An arginine on a loop of EngB, a probable GTP-binding protein from Gammaproteobacteria, offers a positive charge beside helices rich in aromatic and aliphatic side chains. This site is the target for a nanobody of 118 residues.

Target sequence: MSQYPKAKFIQSANNSDQFVRDIGAEVCFVGRSNSGKSSAINVIVNRRQFARTSKTPGRTQLVNFFELEENKRLVDLPGYGFALVSNSKKKHWGQILTHYFENRKSLHGVFMIIDIRRGLSEYDLDMLSISKFQKIPVHILMTKSDKLKRGEAKKRLLVLKSELEKSITVQLFSSLNREGLDEARMTLDGLLREEIKQKT

Starting nanobody: QVQLVESGGGLVQAGGSLRLSCAASGSISGLEDMGWYRQAPGKERELVAAIDTFDGSTYYADSVKGRFTISRDNAKNTVYLQMNSLKPEDTAVYYCAATKSLTSENYWGQGTQVTVSS

Predicted starting complex, target first:
């Protein structure tokens, strides 16, 4: 049964004036398209093709808003299919991401999707940096854990945890064998329901 | 510092083929994508093809699909663009490009001229 049976697409945005009304709570998902982000979203929400991978570099790299429940959203930040886009498009995306993280009051947390075999990219480090500055909780899914033996996957989890601040949470995840699904769902639900303390 | 060196450009008649090469060297750890841009006189650079350096997945612009093939030799850190059924519209300077992330600037080669005569 679907975790969010009323989940539906709302709209896409190419700039901040196209963002969904900033009320309620939302959690954004970040990661490149081949990190397993779309598969993780679909498994977590229990819907086929709910989120789709973009293969076109820079084109249609849109912020996608999905309503999970009334005033509770999942925001699929562009899982850039290829990072090889013009420098002007990179600047445009940097401005959109910065604006989103700095000004989005309903943003309650970040799910960062990282293929366990790749590790952290420079993009991931940039997202961690802006999330830290804005005091937004980050939860990392180390995806495709089924591609490694259990011992190696656990070792990579522990190494990554040791490199990160304690406030950042990290788990193993596999869309294929559903490892970590319950933890991911509980974390997502908690972020969407909790009132996040904000600096005043 | 990533250095990109292109080769393989030249003059060819319409319907012909060329193979471009791009060798990467220097601080190449962390490159996510490599690919080819082209720029015709009076036009902006456009992405022609790209390849993911980790899993080998590819992208092609609609104007070149079915005619161009991008490939990678991991041992040589070299990316190739096989260009078949060339048209006069393919005439441009072709630039090898690489990047470490969506938020990092691109690295560029010097460019190599491809001229397709009718």
């Amino acid at each position: 049964m679907s975790q969010y049976p009323k989940a539906k697409f709302i709209q896409s945005a190419n700039n901040s004036d196209q963002f969904v009304r900033d009320i309620g709570a939302e959690v954004c998902f970040v990661g490149r398209s081949n990190s397993g982000k779309s598969s993780a979203i679909n498994v977590i929400v229990n819907r086929r093709q709910f989120a789709r991978t973009s293969k076109t570099p820079g084109r249609t790299q849109l912020v996608n808003f999905f309503e999970l429940e009334e005033n509770k959203r999942l925001v699929d930040l562009p899982g850039y299919g290829f990072a090889l886009v013009s420098n002007s498009k990179k600047k445009h995306w940097g401005q959109i991401l910065t604006h989103y993280f700095e000004n989005r009051k309903s943003l309650h947390g970040v799910f960062m999707i990282i293929d366990i075999r790749r590790g952290l990219s420079e993009y991931d480090l940039d997202m961690l940096s802006i999330s830290k500055f804005q005091k937004i909780p980050v939860h990392i899914l180390m995806t495709k854990s089924d591609k490694l033996k259990r011992g190696e996957a656990k070792k990579r989890l522990l190494v990554l945890k040791s490199e990160l601040e304690k406030s950042i949470t990290v788990q193993l995840f596999s869309s294929l064998n559903r490892e970590g699904l319950d933890e991911a769902r509980m974390t997502l639900d908690g972020l969407l329901r909790e009132e996040i303390k904000q600096k005043t | 510092q990533v250095q990109l060196v292109e080769s393989g450009g030249g003059l060819v008649q319409a319907g012909g083929s060329l193979r471009l090469s791009c060798a990467a060297s220097g601080s190449i750890s962390g490159l996510e994508d490599m690919g080819w841009y082209r720029q015709a006189p009076g036009k902006e650079r456009e992405l022609v093809a790209a390849i993911d350096t980790f899993d080998g997945s590819t992208y092609y612009a609609d104007s070149v699909k079915g005619r161009f093939t991008i490939s990678r030799d991991n041992a040589k850190n070299t990316v190739y663009l096989q260009m078949n059924s060339l048209k006069p519209e393919d005439t441009a300077v072709y630039y090898c490009a690489a990047t470490k992330s969506l938020t990092s600037e691109n690295y560029w080669g010097q460019g190599t001229q491809v001229t397709v005569s009718s």

Every structure and outcome here is computed, with each effect coming from a comparison of predicted interfaces and none from measurement. Residues are numbered sequentially along each chain, without an antibody numbering scheme. Each step mutates the reference, meaning the best design so far.

Step 1. In CDR1, the binder's Asp33 forms a salt bridge with target Arg32, lies against Phe82 and Leu84, and hydrogen-bonds to the backbone of Ala83. What does p.Asp33Trp do?

Prediction: The variant scores below the reference and has no reliable docked structure. Tryptophan cannot form the salt bridge, and its bulk may also be hard to accommodate.

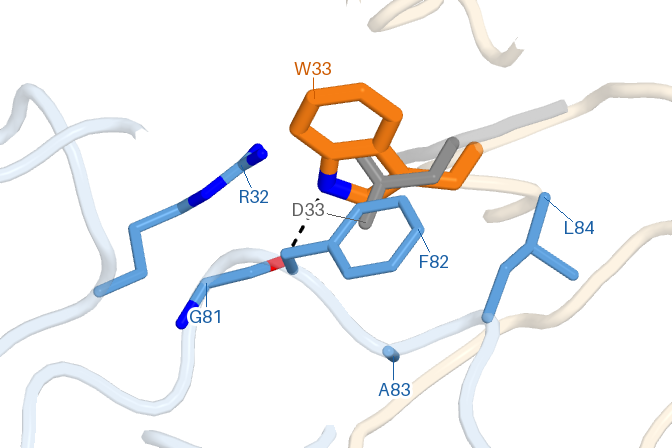
The p.Asp33Trp site near target Arg32, Phe82 and Leu84, with the old side chain gray, the new one orange and target residues blue. These views use one predicted model apiece and draw its polar contacts as dashes; the description keeps to bonds found in a majority of the models.

Step 2. The binder's Ser104, in CDR3, hydrogen-bonds to target Glu122 and, through its backbone, to Lys90. What happens when p.Ser104Glu accompanies p.Asp33Thr, at the position facing target Arg32?

Prediction: This pair also scores below the reference, with an uncertain placement. Threonine removes a charge that complements the target's Arg32, while glutamate may be repelled by its Glu122. Either could be responsible.

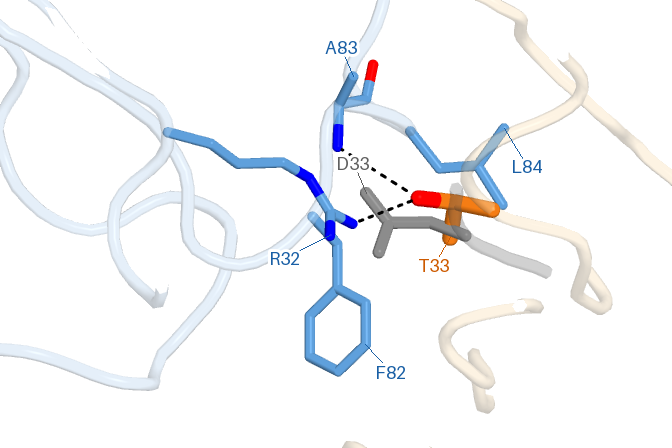
The p.Asp33Thr site with target Arg32, Phe82, Ala83 and Leu84.

Step 3. The binder's Asp52, in CDR2, pairs with target Arg32 and Arg118. Its Ser101, in CDR3, rests against target Glu122 and Tyr123 and makes a backbone hydrogen bond to Lys90. How do p.Asp52Gln and p.Ser101Phe fare together?

Prediction: They score far below the reference, and no trustworthy arrangement emerges. Neutralizing an acid between arginines and putting a ring in a serine's space are both plausible causes.

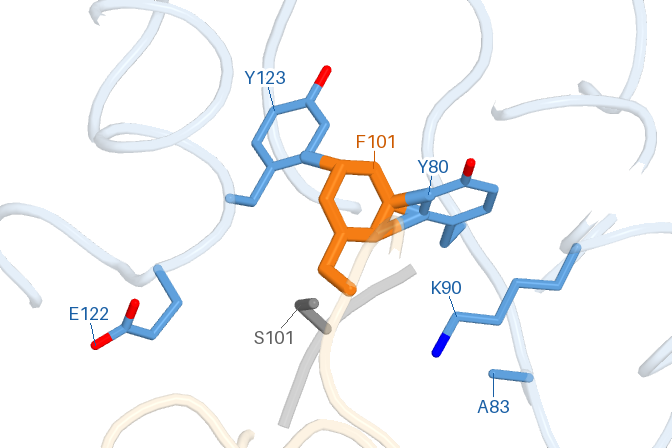
The p.Ser101Phe site with target Tyr80, Lys90, Glu122 and Tyr123.

Step 4. The binder's Ile51, in CDR2, only grazes target Phe82. What follows from p.Ile51Arg with p.Ser101Ile, which replaces the serine beside target Glu122 and Tyr123?

Prediction: The result scores far below the reference, again without a dependable structure. Position 51 usually points into a nanobody's core, where arginine would be unwelcome, and isoleucine may crowd position 101.

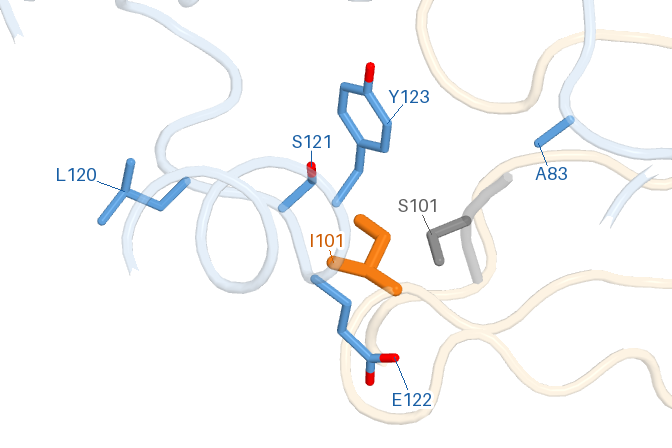
The p.Ser101Ile variant laid onto the earlier design's pose, near target Ser121, Glu122 and Tyr123.

Step 5. The binder's Tyr59, in CDR2, leans on target Thr56, Pro57 and Phe82, while its Ser104 bonds to target Lys90 and Glu122. What is the effect of p.Tyr59Lys with p.Ser104Thr?

Prediction: The pair scores above the reference, and both mutations are carried forward. The new lysine touches only target Phe82, and the threonine keeps just the backbone bond to Lys90. These reduced contacts do not explain the gain, and neither mutation can be credited alone.

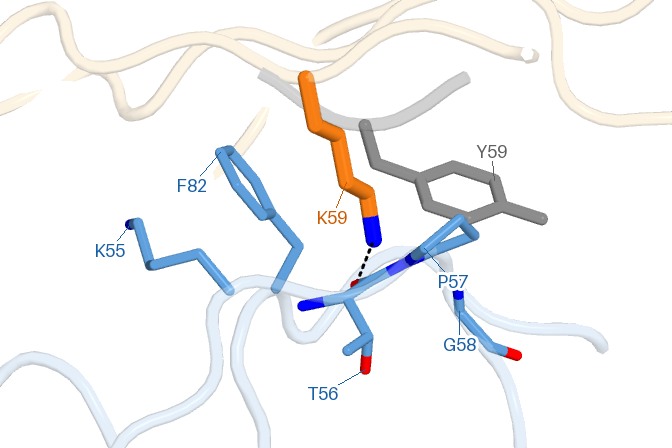
The p.Tyr59Lys site with target Thr56, Pro57 and Phe82.

Step 6. In CDR3, the binder's Thr103 sits against target Tyr123 and hydrogen-bonds to Asp126. How does p.Thr103Phe compare?

Prediction: It scores above the reference and is kept. The hydrogen bond goes, but the ring reaches target Gly94, Leu97, Asp126 and Ile130. Glycine leaves room on a helix surface, and covering this largely nonpolar patch probably outweighs the lost bond.

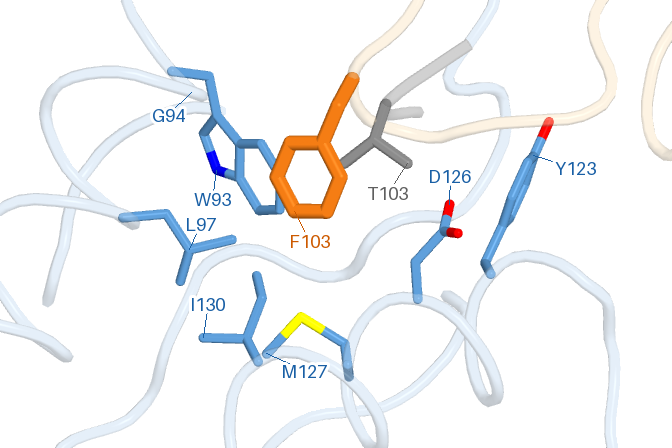
The p.Thr103Phe site with target Gly94, Leu97, Asp126 and Ile130.

Step 7. The binder's Ser101 now hydrogen-bonds to target Asp126, and both it and Thr104 make backbone bonds to target Lys90. What comes of p.Ser101Leu with p.Thr104Ser?

Prediction: The variant scores far below the reference. The backbone bonds survive, but leucine cannot bond to target Asp126, and the binder's Tyr37 loses contact with target Val85 and Ser86. Phenylalanine, isoleucine and leucine at 101 all appear in poorer designs, suggesting a preference for a small polar residue, although each comes with another mutation.

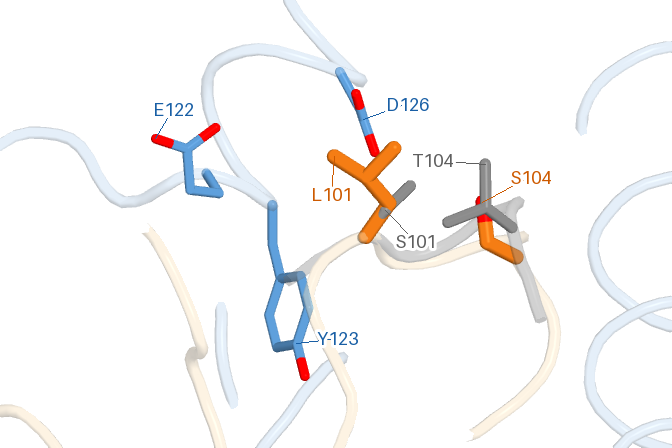
The p.Ser101Leu and p.Thr104Ser sites with target Glu122, Tyr123 and Asp126.

Step 8. The binder's Leu102, in CDR3, nestles among target Tyr80, Trp93, Tyr123 and Met127, with a backbone hydrogen bond to Asp126. What does p.Leu102Val change?

Prediction: Valine scores below the reference. It touches target Tyr80, Ala83 and Tyr123 but loses Trp93, Met127 and the backbone bond. The binder's Glu32 also slips away from target Ser121 and Glu122. The shorter side chain probably underfills this hydrophobic pocket.

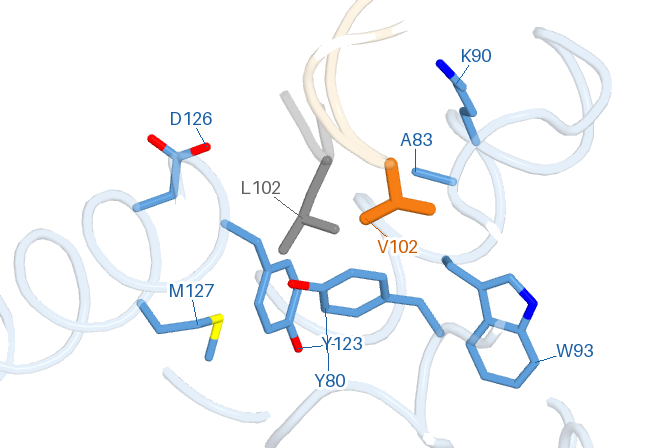
The p.Leu102Val site with target Tyr80, Trp93, Tyr123 and Met127.

Step 9. The binder's Phe54, in CDR2, lies against target Arg117 and Arg118, and its Glu105, in CDR3, brushes target Asn87 and Lys90. Where do p.Phe54Thr and p.Glu105Thr leave the design?

Prediction: Together they score below the reference. Thr105 settles against target Asn87, but Thr54 retains only Arg118, and the binder's Phe103 loses target Ile130. Aromatic faces suit arginine's flat, charged end, so removing the ring is a plausible cause.

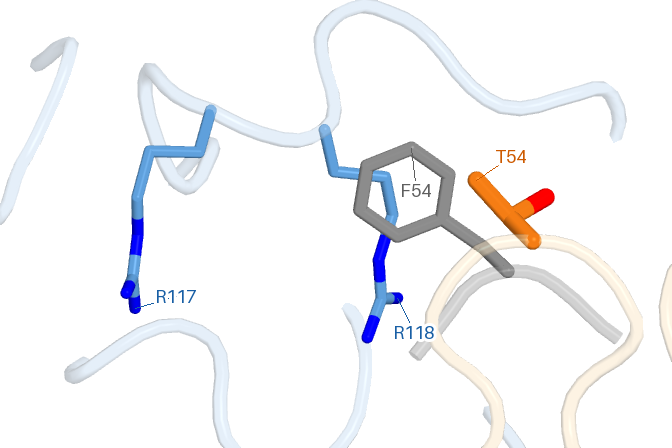
The p.Phe54Thr site with target Arg117 and Arg118.

Step 10. The binder's Asp52 pairs with target Arg32 and Arg118, while its Phe54 covers target Arg117 and Arg118. What about p.Asp52Glu with p.Phe54Trp?

Prediction: The variant scores about level with the reference, which stays in place. Glu52 keeps the salt bridge to target Arg32 but not Arg118, and Trp54 touches the same arginines as before. Preserving an acid and an aromatic ring seems sufficient here.

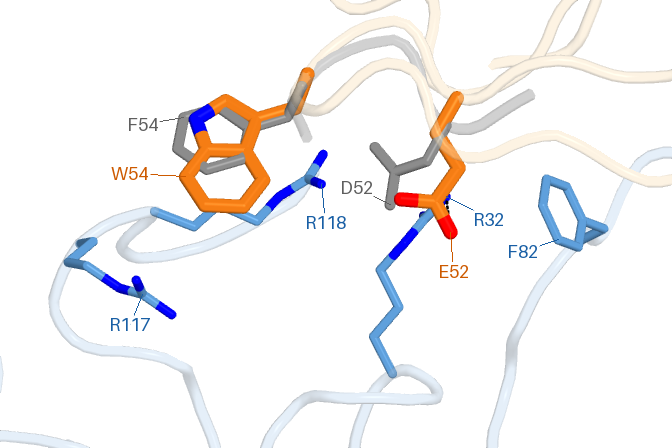
The p.Asp52Glu and p.Phe54Trp sites with target Arg32, Arg117 and Arg118.

Step 11. The binder's Asp33 now pairs with target Arg32, touches Phe82 and hydrogen-bonds to Tyr123. How does p.Asp33Tyr do alongside p.Phe54Val, at the position against target Arg117 and Arg118?

Prediction: The combination scores far below the reference and cannot be placed with confidence. It removes both an acid and a ring from the target's arginines. This fits the earlier results at each position without separating their effects.

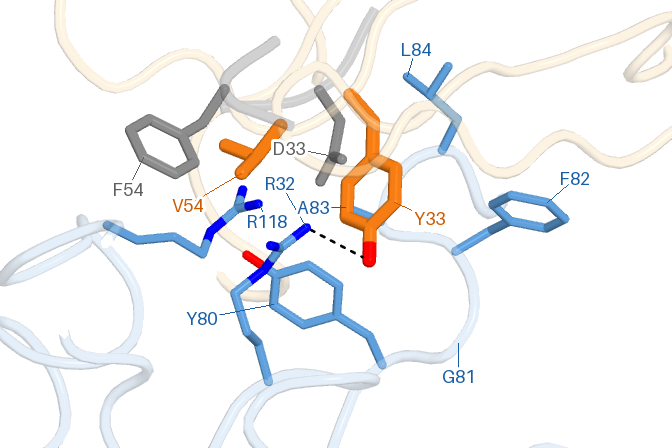
The p.Asp33Tyr and p.Phe54Val sites with target Arg32, Phe82 and Arg118.

Step 12. The binder's Asp52 faces target Arg32 and Arg118, and its Leu102 occupies the pocket by target Tyr80 and Trp93. What results from p.Asp52Thr with p.Leu102Lys?

Prediction: This design scores far below the reference, with no credible binding geometry. Threonine cannot form salt bridges, and lysine would bring a charge into hydrophobic surroundings. Both may contribute.

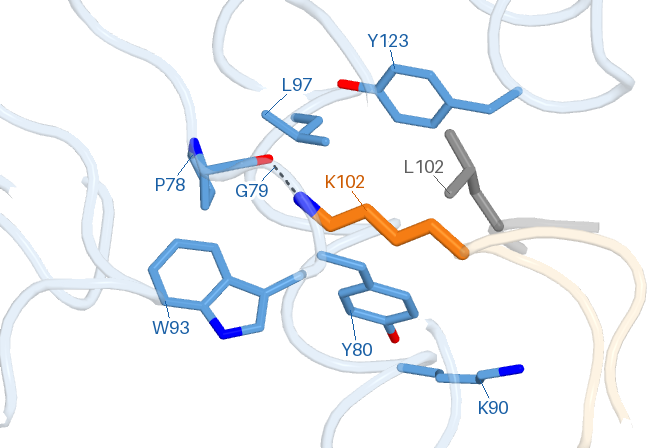
The p.Leu102Lys site with target Tyr80, Trp93, Leu97 and Tyr123.

Step 13. The binder's Lys59 touches target Phe82, while its Leu102 contacts target Tyr80, Trp93, Tyr123, Asp126 and Met127. What do p.Lys59Tyr and p.Leu102Tyr produce?

Prediction: The pair scores far below the reference. Tyr59 regains target Thr56 and Pro57. Tyr102 keeps target Tyr80 and Trp93 but turns toward Gln61, Ala83 and Val85, hydrogen-bonding to Gln61 and leaving Tyr123, Asp126 and Met127. The ring may fit the pocket poorly, though the reversion at 59 could share the cost.

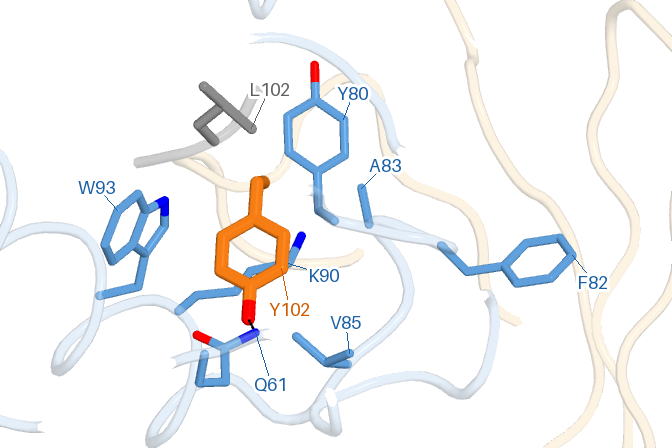
The p.Leu102Tyr site with target Gln61, Tyr80, Val85 and Trp93.

Step 14. In CDR2, the binder's Asp55 makes only glancing contact with target Asn34. What is the effect of p.Asp55Ser?

Prediction: It scores roughly even with the reference and is not carried forward. Serine just skims target Arg118. Unlike the acids at 33 and 52, this aspartate has no salt bridge, which may explain why it is dispensable.

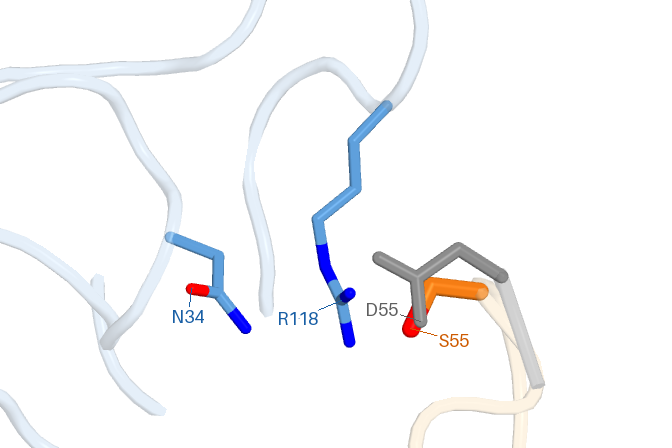
The p.Asp55Ser site with target Asn34 and Arg118.

Step 15. In CDR3, the binder's Thr99 touches target Leu84 and hydrogen-bonds to Lys90, while its Glu105 brushes target Asn87 and Lys90. How do p.Thr99Ile and p.Glu105Asp perform?

Prediction: They score above the reference, and both are kept. Ile99 exchanges the old contacts for packing against target Ala83 and Tyr123, while Asp105 remains peripheral. The binder's Tyr37 loses its bond to target Ser86, and its Lys59 leaves target Phe82. Better nonpolar packing at 99 is a reasonable explanation, but it is not tested alone.

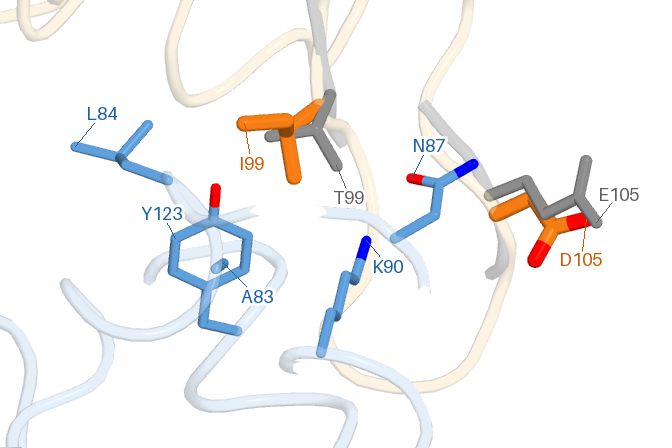
The p.Thr99Ile and p.Glu105Asp sites with target Ala83, Asn87, Lys90 and Tyr123.

Step 16. The binder's Ile28, in CDR1, has no consistent contact with the target. What does p.Ile28Thr do?

Prediction: It scores above the reference and is carried forward. Threonine has no consistent contact either, but the binder's framework gains hydrogen bonds, from Glu44 to target Ser86 and Ser88 and between the backbones of Leu47 and target Val85. The effect appears indirect, and the contacts do not show how it arises.

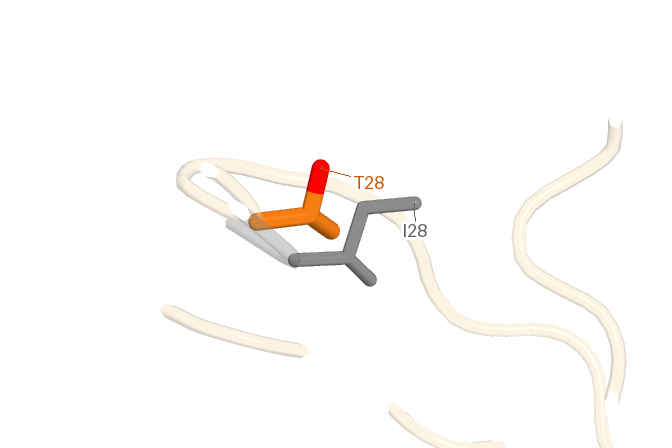
The p.Ile28Thr site, with no target residue close enough to be drawn.

Step 17. The binder's Gly30, in CDR1, grazes target Glu122, and its Phe103 now rests on target Gly94, Asp126 and Met127. What happens with p.Gly30Tyr and p.Phe103Tyr?

Prediction: The variant scores far below the reference, and the nanobody shifts on the target. Tyr30 lies against target Glu122, Tyr103 retains only Asp126, and the binder's Glu44 loses its bond to target Ser86. Either new tyrosine could be driving the shift.

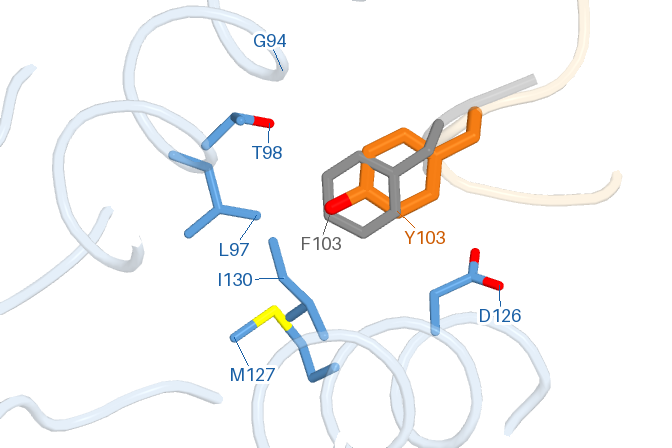
The p.Phe103Tyr site with target Gly94, Leu97, Asp126 and Met127.

Step 18. With the binder's Gly30 unchanged and its Phe103 on target Gly94, Asp126 and Met127, what does p.Phe103Tyr do alone?

Prediction: It too scores far below the reference, so this mutation is enough for a large drop. The ring again keeps only target Asp126, and the framework bonds gained in step 16 disappear. The added hydroxyl probably lacks room or a partner in this largely nonpolar patch.

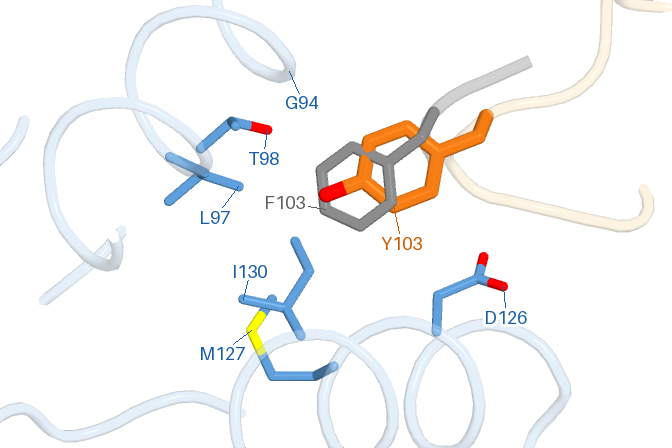
The p.Phe103Tyr mutation alone, with target Gly94, Thr98, Asp126 and Met127.

The best design is the reference from step 16, carrying p.Ile28Thr, p.Tyr59Lys, p.Thr99Ile, p.Thr103Phe, p.Ser104Thr and p.Glu105Asp. It scores far above the starting nanobody and has a confidently predicted interface, although whether it really binds is unknown.

Final nanobody: QVQLVESGGGLVQAGGSLRLSCAASGSTSGLEDMGWYRQAPGKERELVAAIDTFDGSTKYADSVKGRFTISRDNAKNTVYLQMNSLKPEDTAVYYCAAIKSLFTDNYWGQGTQVTVSS

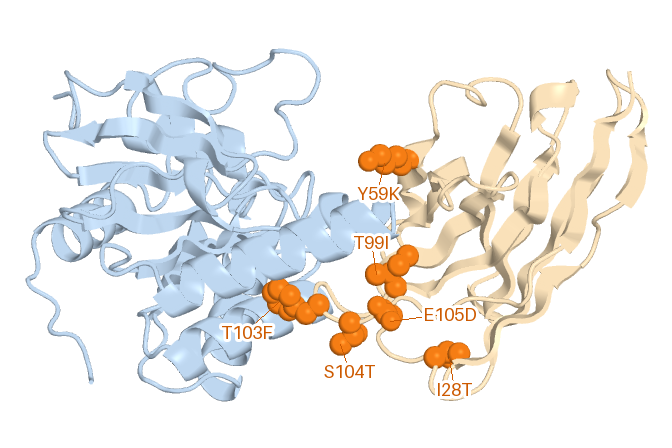
The whole final complex, with the target pale blue, the binder pale orange and side chains that differ from the start as orange spheres.

Facing the target's Arg32, Arg117 and Arg118, the predictions favor acids at binder positions 33 and 52 and an aromatic ring at 54. The binder's Glu32, never varied, also pairs with target Arg32 and Arg118. Its framework residues Tyr37, Glu44 and Leu47 line the target stretch from Leu84 to Ser88.

Against the helices, the predictions favor leucine at binder position 102, beside target Tyr80, Tyr123 and Met127, and phenylalanine at 103, over target Gly94. Evidence from paired mutations also supports isoleucine at 99 and a small hydrogen-bonding residue at 101, next to target Asp126.

The predictions argue against removing the arginine-paired acids, shrinking the ring at 54 or placing a bulky hydrophobe at 101. They also disfavor shorter, charged or aromatic replacements for the binder's Leu102 and, most directly, adding a hydroxyl to its Phe103.